Mutating a nanobody against Blastocystis LSm8

The target is the U6 snRNA-associated Sm-like protein LSm8 from Blastocystis hominis: MAEELGKMMNKKVVILTNDGRTFTGMLRGVDQVTNLILEDVEERIFSQTEPMRVEKYDVYLFRGDDTSLIGLYSEEKDGQVNWSEVRADPVGPITHYSCLFKQSILHY

The starting nanobody, numbered sequentially along its chain, is: QVQLVESGGGSVQAGGSLRLSCAASGSTSSINFMGWFRQAPGKEREGVAALHTRFDLKYYANSVKGRFTVSLDNAKNTVYLQMNSLKPEDTALYYCAAITSQAASLLNVGSVDYWGQGTQVTVSA

Backbone model:
């Protein structure tokens, strides 16, 4: 776990939380209990009736015990989706957030 | 809840230095970010500097980068603002701020959960 997280330092990552929320941002810190601090964070908020919207934060602390998945962000895969047409539960289905990852995903 | 008490304000000539302190008490384990804001007469309160209480991450307004340094003494729950090369436009009431949320738009007034009462800094030409 710690070695793989170290490889993601200062790179753009995707995070899925235990409650199904999806975030992207730059990984800037990992502490001894695997809490994560990200900068330039965007939360992707899905709706069954409205287009996906983005909420932005300068900094976001993710608790290790609230985090389900982390992986490197793929601009290529992200760019292949027309997000304005996506309708989904606020808890993103696995296929939608999987389109943001490169191939390697760490399960907490 | 959280109480914040600032100190260290005063008057100084341009080019001088001051060090502000802010001691936090109460439910301090809930604090994720601490920082400094300022408000000059007739202006909106603006962010100056902030840090995360557990990571070595610090944030500065462009107008103070290179001149001001924010730091934290975790053992004392005290945040400091070292202000060097002071200018008359730095004259303001300086507020300590604490953010308990895990997420913040730092240096944004709307993100702040707790404020101190402020300490005056006056810089004469």
């Amino acid at each position: 776990m710690a070695e793989e997280l170290g490889k993601m330092m200062n790179k753009k990552v995707v995070i899925l939380t235990n409650d199904g929320r999806t975030f992207t941002g730059m990984l800037r810190g990992v502490d001894q209990v695997t809490n994560l601090i990200l900068e330039d964070v965007e939360e992707r908020i899905f709706s069954q009736t409205e287009p996906m919207r983005v909420e932005k934060y300068d900094v976001y602390l993710f608790r290790g015990d609230d985090t389900s998945l982390i992986g490197l962000y793929s601009e290529e895969k992200d760019g292949q989706v027309n997000w304005s047409e996506v309708r989904a539960d606020p808890v993103g289905p696995i296929t939608h957030y999987s389109c943001l990852f490169k191939q390697s995903i760490l399960h907490y | 809840q959280v109480q914040l008490v600032e100190s260290g304000g005063g008057s100084v000539q341009a080019g001088g230095s001051l060090r502000l302190s802010c001691a936090a008490s109460g439910s301090t384990s809930s604090i994720n970010f601490m920082g400094w804001f300022r408000q000059a007469p007739g202006k909106e309160r603006e962010g100056v500097a902030a840090l995360h209480t557990r990571f070595d991450l610090k944030y500065y307004a462009n107008s103070v980068k290179g001149r001001f340094t924010v730091s934290l003494d975790n053992a004392k729950n005290t945040v400091y603002l070292q202000m060097n090369s002071l200018k008359p436009e730095d004259t303001a009431l300086y507020y300590c701020a604490a953010i308990t949320s895990q997420a913040a738009s730092l240096l944004n007034v709307g993100s702040v959960d707790y404020w101190g009462q402020g300490t005056q800094v006056t810089v004469s030409a």

Every structure here is a computer model, and every binding outcome is a prediction drawn from those models rather than a measurement.

What does A103->S/V109->P do to the starting design? Both positions are in the nanobody's CDR3, where A103 rests against target Y57 and Y60, and V109 has no lasting target contact.

Prediction: Computed binding goes up, and this mutant becomes the reference. S103 touches the same tyrosines, P109 stays off the target, and nanobody Q102 stops leaning on target L61. Proline may stiffen the loop, but the contacts don't explain the gain, and neither mutation can be credited alone.

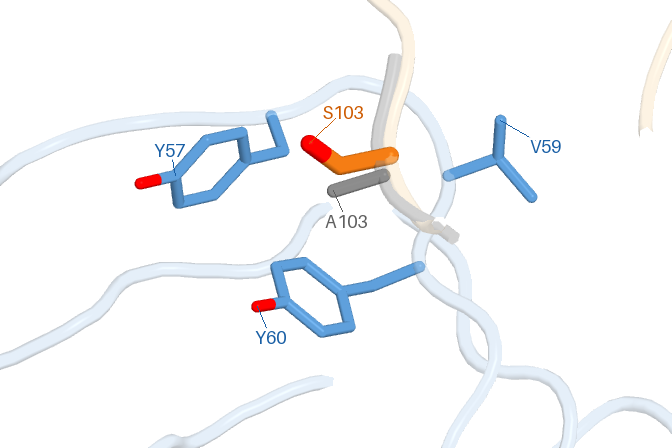
A103->S near target Y57, V59 and Y60, with the old side chain gray, the new one orange and target residues blue. Dashes in these pictures mark polar contacts in a single prediction; only those that persist from model to model count as bonds in the text.

How does F55->L fare in CDR2? The phenylalanine lies across target G29, V30, D31, N35, I37 and L61.

Prediction: Predicted affinity decreases sharply. The mutant cannot be placed reliably on the target. Leucine is hydrophobic too, but probably cannot cover this patch as a broad, flat ring does.

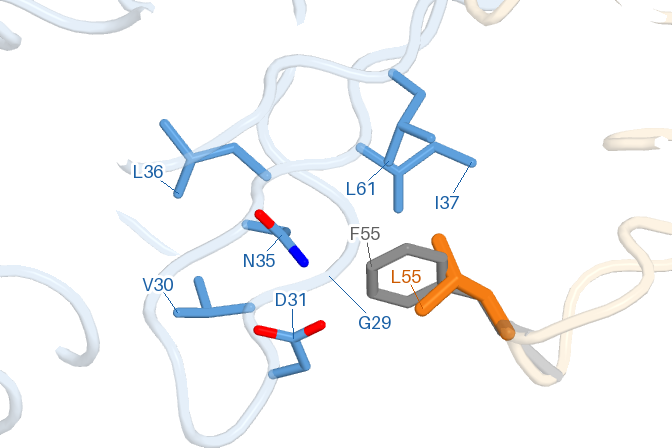
F55->L, overlaid on the reference pose, with target G29, V30, D31, N35, I37 and L61.

What about F33->Y in CDR1? This ring touches target V59.

Prediction: The mutation is expected to hurt. The model settles on no clear binding position, so the cause is uncertain, though the added hydroxyl may fit poorly in greasy surroundings.

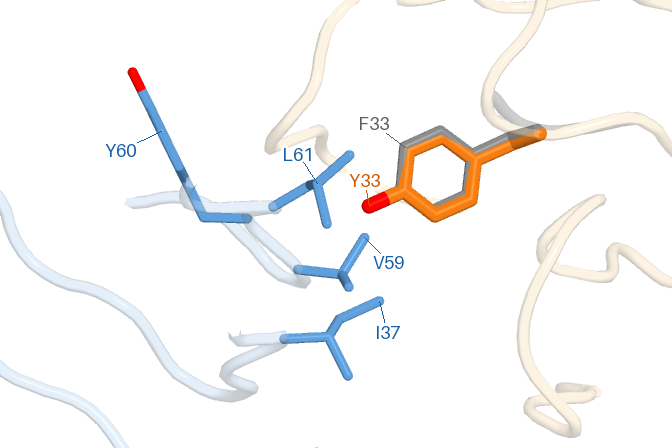
F33->Y, overlaid on the reference pose, near target I37, V59, Y60 and L61.

What happens with S103->E? This CDR3 serine sits against target Y57 and Y60.

Prediction: Computed binding goes down, and the modeled placement is unreliable. One possibility is that the negative charge is unwelcome on a target strand that already carries D58.

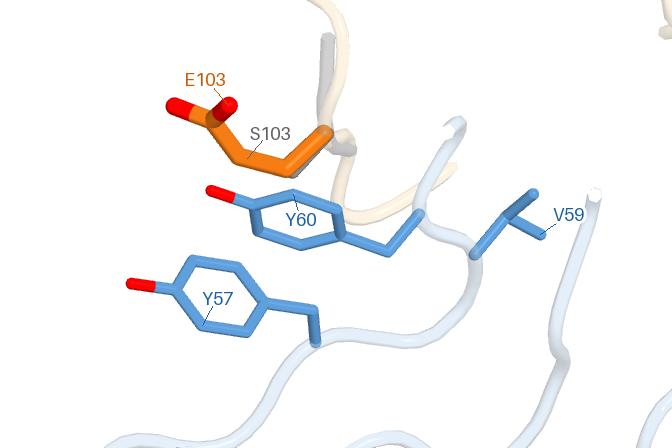
S103->E beside target Y57, V59 and Y60.

How about F55->L/L106->P? F55 covers the target patch around I37, while L106 in CDR3 touches target D58 and V59 and hydrogen-bonds to D58 through its backbone.

Prediction: The pair is predicted to be very damaging, and no dependable complex emerges. Proline lacks a backbone NH, which could cost the bond to D58, but F55->L alone already gives a large drop, so proline's share is unknown.

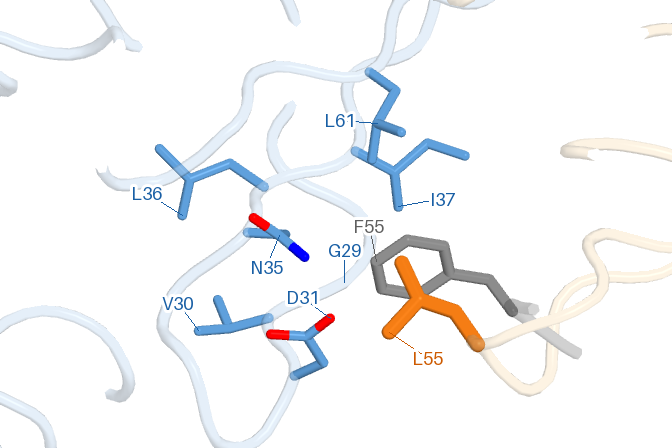
F55->L from the double mutant, with target G29, V30, D31, N35, I37 and L61.

What does F55->M do? A flexible chain replaces the ring that spans target G29 to D31, N35, I37 and L61.

Prediction: Predicted affinity is lower, again without a trustworthy pose. Hydrophobicity alone seems insufficient here, and the ring's shape probably matters.

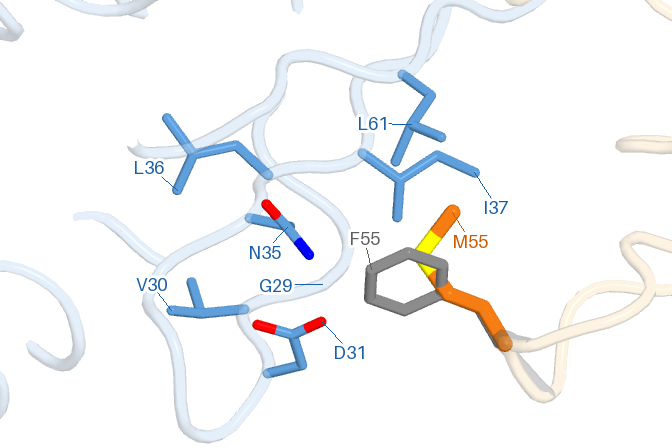
F55->M, overlaid on the reference pose, with target G29, V30, D31, N35, I37 and L61.

What comes of S105->N in CDR3? The serine only grazes target D58.

Prediction: This is expected to help, and the mutant becomes the reference. N105 forms a hydrogen bond to the backbone of target D58. The longer amide side chain likely reaches a partner that serine could not, adding another tie between CDR3 and this strand.

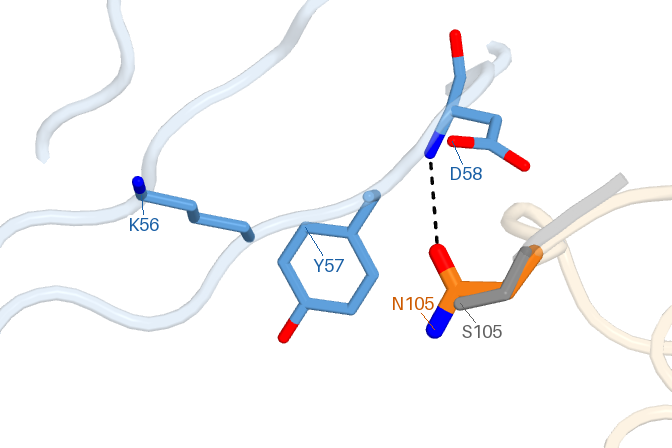
S105->N near target K56, Y57 and D58.

How does R54->Y play out in CDR2? The arginine forms a salt bridge with target D31.

Prediction: The swap is predicted to be tolerated, with no clear change, so the reference keeps R54. Y54 lies against D31 instead. Either the salt bridge is worth little, as is common near solvent, or the ring's contact makes up for it.

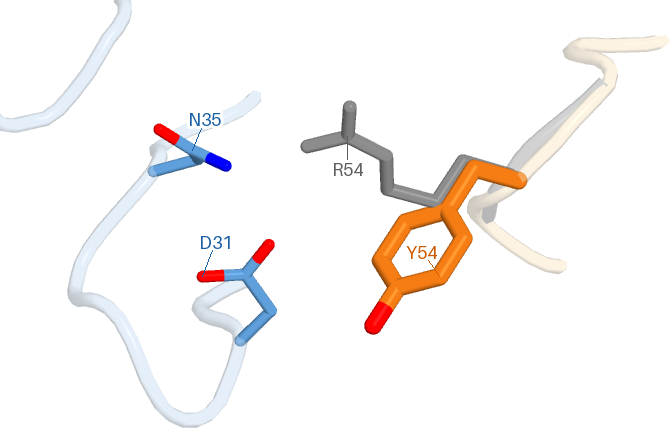
R54->Y near target D31 and N35.

What about A104->L? This CDR3 alanine makes backbone-to-backbone hydrogen bonds with target D58 and V59.

Prediction: Predicted affinity decreases. L104 keeps those bonds, and both it and nanobody Y59 now touch target V59. However, nanobody N105 loses its bond to D58, and L106 loses contact with V59. The larger side chain appears to crowd out its neighbors.

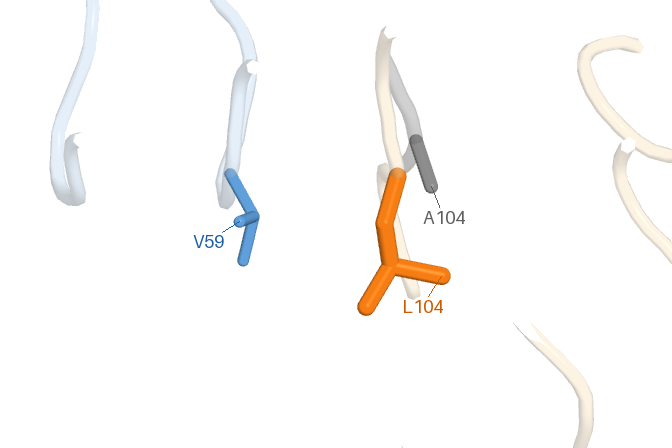
A104->L beside target V59.

What is the effect of H52->S in CDR2? The histidine presses against target I37.

Prediction: Computed binding goes up substantially, making this the new reference. S52 hardly reaches I37, but other nanobody residues gain contacts: N32 with target L61, F33 with I37 and F55 with L36. Removing a bulky polar ring probably lets these neighbors settle onto the hydrophobic surface.

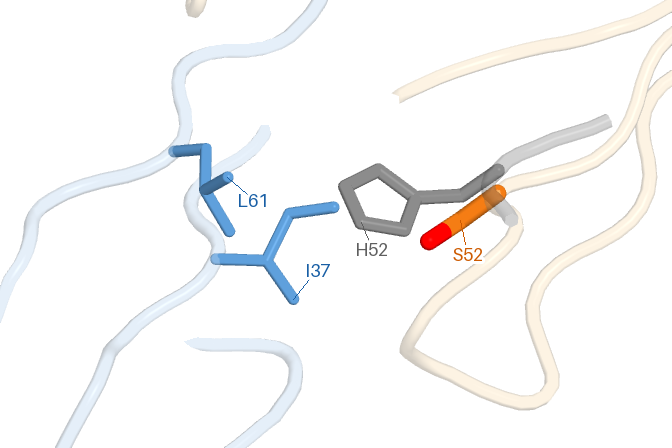
H52->S near target I37 and L61.

What happens with Y59->H/N105->G? Nanobody Y59, just past the CDR2 tip, touches and hydrogen-bonds to target E39, while N105 bonds to the backbone of target D58.

Prediction: Predicted affinity is much lower. Both hydrogen bonds vanish and the nanobody shifts. H59 meets target V59, G105 skims Y57, V59 and Y60, and nanobody Q102 and S103 gain contacts around target F62 and R63. Meanwhile, nanobody N32 loses L61, and F33 loses I37 and V59. That lost packing may explain the drop, but it cannot be assigned to either mutation.

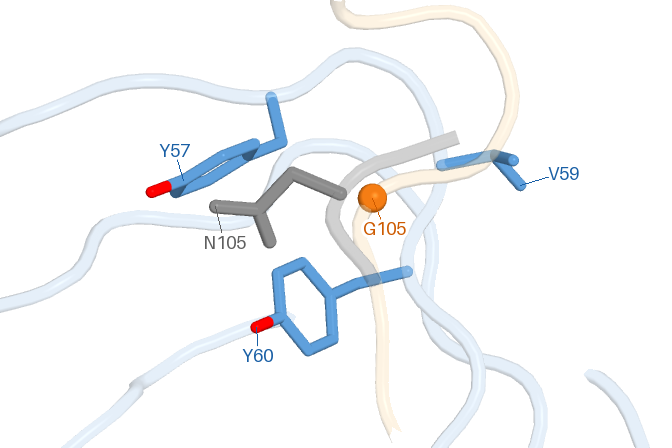
N105->G near target Y57, V59 and Y60, with the reference overlaid on the mutant's pose.

How does F55->V fare? In the current reference, the ring reaches target G29, V30, D31, N35, L36, I37 and L61.

Prediction: This is expected to hurt badly. V55 retains only G29 and I37. Nanobody F33 and L57 also lose I37, and new contacts from R54 and Y59 evidently don't compensate. Valine seems far too small for the patch.

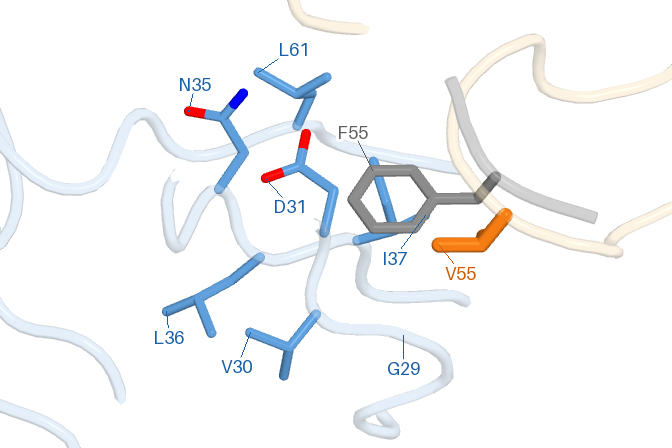
F55->V with target G29, V30, D31, N35, L36, I37 and L61.

What does F55->L do now that position 52 is serine? The ring being replaced spans that same patch, from target G29 to L61.

Prediction: Computed binding falls steeply. This time the contacts can be read: L55 holds G29, V30, D31 and I37 but misses N35, L36 and L61. That supports the idea that the patch needs the breadth of a ring.

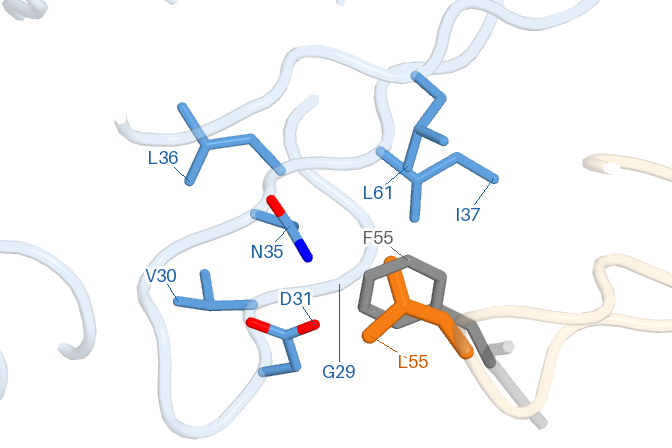
F55->L in the S52 background, with target G29, V30, D31, N35, L36, I37 and L61.

What about L106->A? This CDR3 leucine touches target D58 and V59, and its backbone hydrogen-bonds to D58.

Prediction: Predicted affinity is about the same, and the reference stays. A106 gives up V59 but keeps both the contact and the bond with D58. The backbone probably does most of the work here.

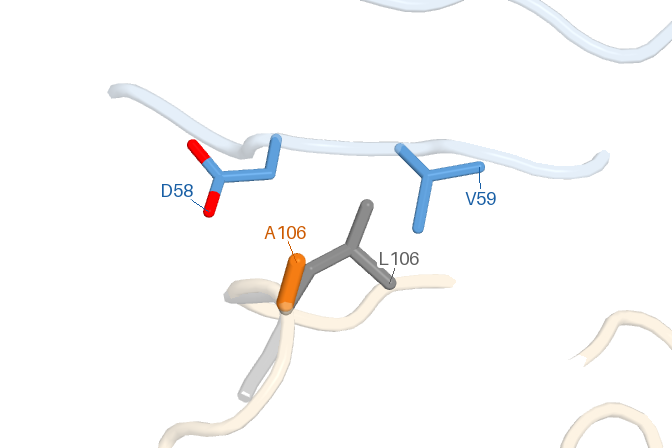
L106->A beside target D58 and V59.

What comes of Q102->G in CDR3? The glutamine rests on target Y60 and bonds to the backbone of target L61 through both its own backbone and its side chain.

Prediction: The mutation is predicted to be damaging. Only the backbone bond survives, and nanobody F55 and L106 lose their packing against target L36 and D58, respectively. The side chain likely anchors this end of the loop, which glycine may also loosen.

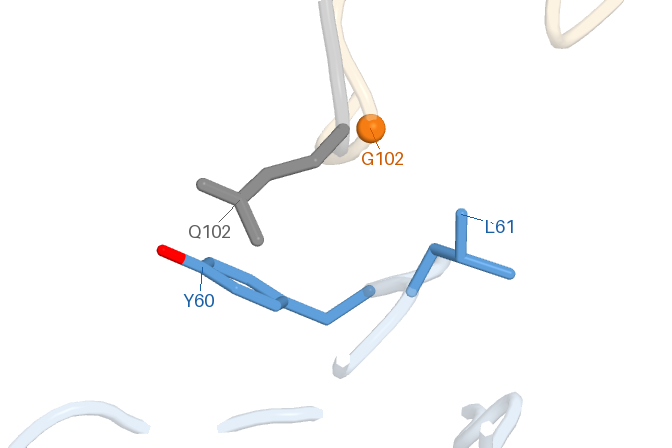
Q102->G near target Y60 and L61.

How does S103->V/L106->K play out? S103 lies against target Y57 and Y60, and L106 touches target D58 and V59, with a backbone bond to D58.

Prediction: Predicted affinity decreases greatly. Both positions keep their contacts, and K106 adds a salt bridge to target E39. But nanobody Y59 no longer rests on E39, and A104 loses its backbone bond to D58. Disturbed backbone pairing may outweigh the new charge pair, though either mutation could be responsible.

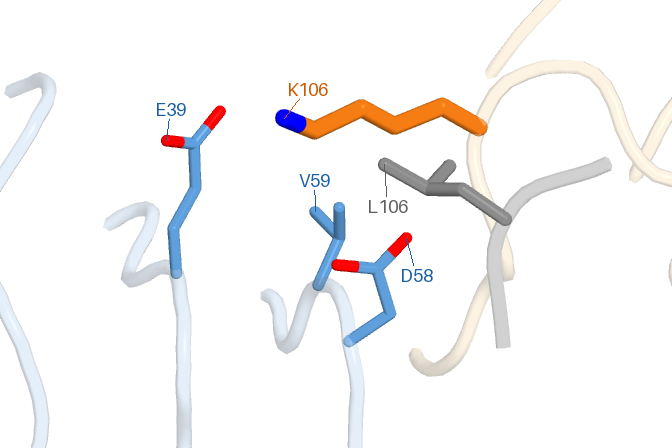
L106->K from the double mutant, with target E39, D58 and V59.

What happens with S103->K? Here a long, positive side chain replaces the serine beside target Y57 and Y60.

Prediction: Computed binding hardly moves, so S103 stays. K103 touches both tyrosines, while nanobody L57 and Y59 gain contacts and Q102 and L106 lose some. Since lysine fits, glutamate's earlier penalty may reflect charge more than size, although the reference has changed since then.

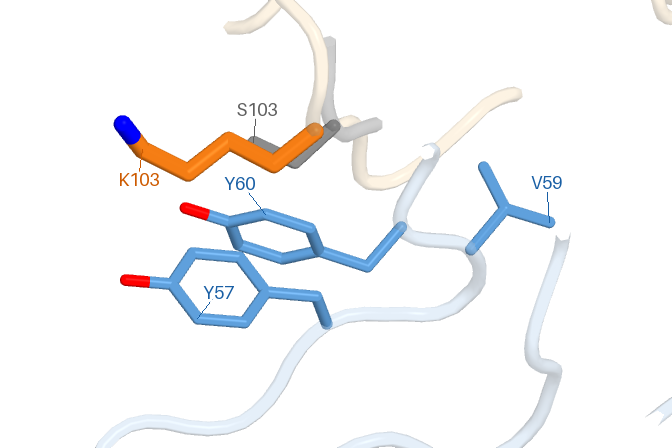
S103->K beside target Y57, V59 and Y60.

What is the effect of Y59->N? The nanobody's tyrosine lies against target E39 and hydrogen-bonds to it.

Prediction: The change is expected to be neutral and is not carried forward. N59 has no persistent target contact, but nanobody L57 picks up target E39 and V59, perhaps compensating. The E39 bond looks dispensable, so its loss alone probably doesn't explain the drop with Y59->H/N105->G.

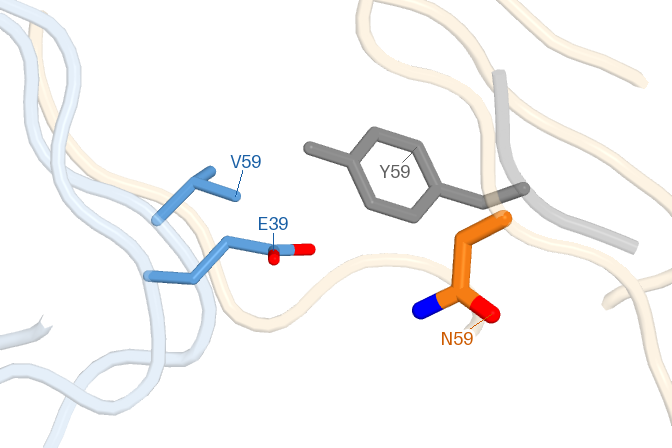
Y59->N near target E39 and V59.

The best design overall carries H52->S/A103->S/S105->N/V109->P. Its predicted affinity is far higher than the starting design's, and its interface is modeled with confidence.

Its sequence is: QVQLVESGGGSVQAGGSLRLSCAASGSTSSINFMGWFRQAPGKEREGVAALSTRFDLKYYANSVKGRFTVSLDNAKNTVYLQMNSLKPEDTALYYCAAITSQSANLLNPGSVDYWGQGTQVTVSA

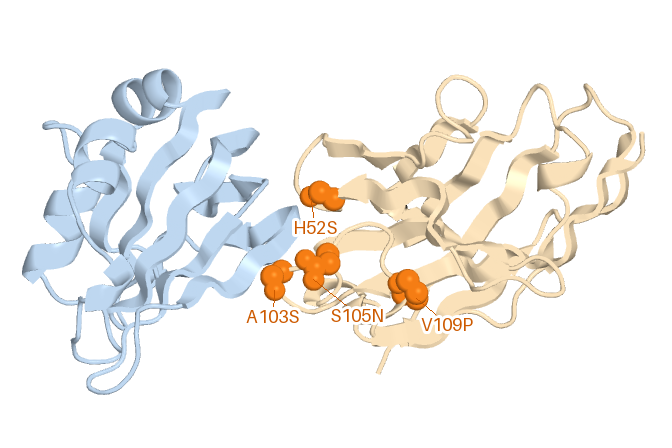
The final complex, with the target pale blue, the nanobody pale orange and the side chains that differ from the start as orange spheres.

The predictions favor a binder that holds two neighboring parts of LSm8's strands. One is the patch formed by target G29 to D31, N35 to I37 and L61. It prefers phenylalanine at nanobody position 55, where leucine, methionine and valine all lower computed binding. Phenylalanine also beats tyrosine at 33, and a small serine at 52 seems to leave room for both rings.

The other is the target strand from Y57 to L61, which CDR3 grips largely through backbone hydrogen bonds. The models favor glutamine at 102 and asparagine at 105, whose amides can bond to the target backbone, and a small alanine at 104. They disfavor glycine at 102, glutamate at 103 and leucine's bulk at 104.

There is more freedom elsewhere in the nanobody, with Y54, N59, K103 and A106 each predicted to be tolerated alone. Pairing with the target's acidic D31 and E39 side chains appears to matter less than covering the patch and preserving the backbone bonds.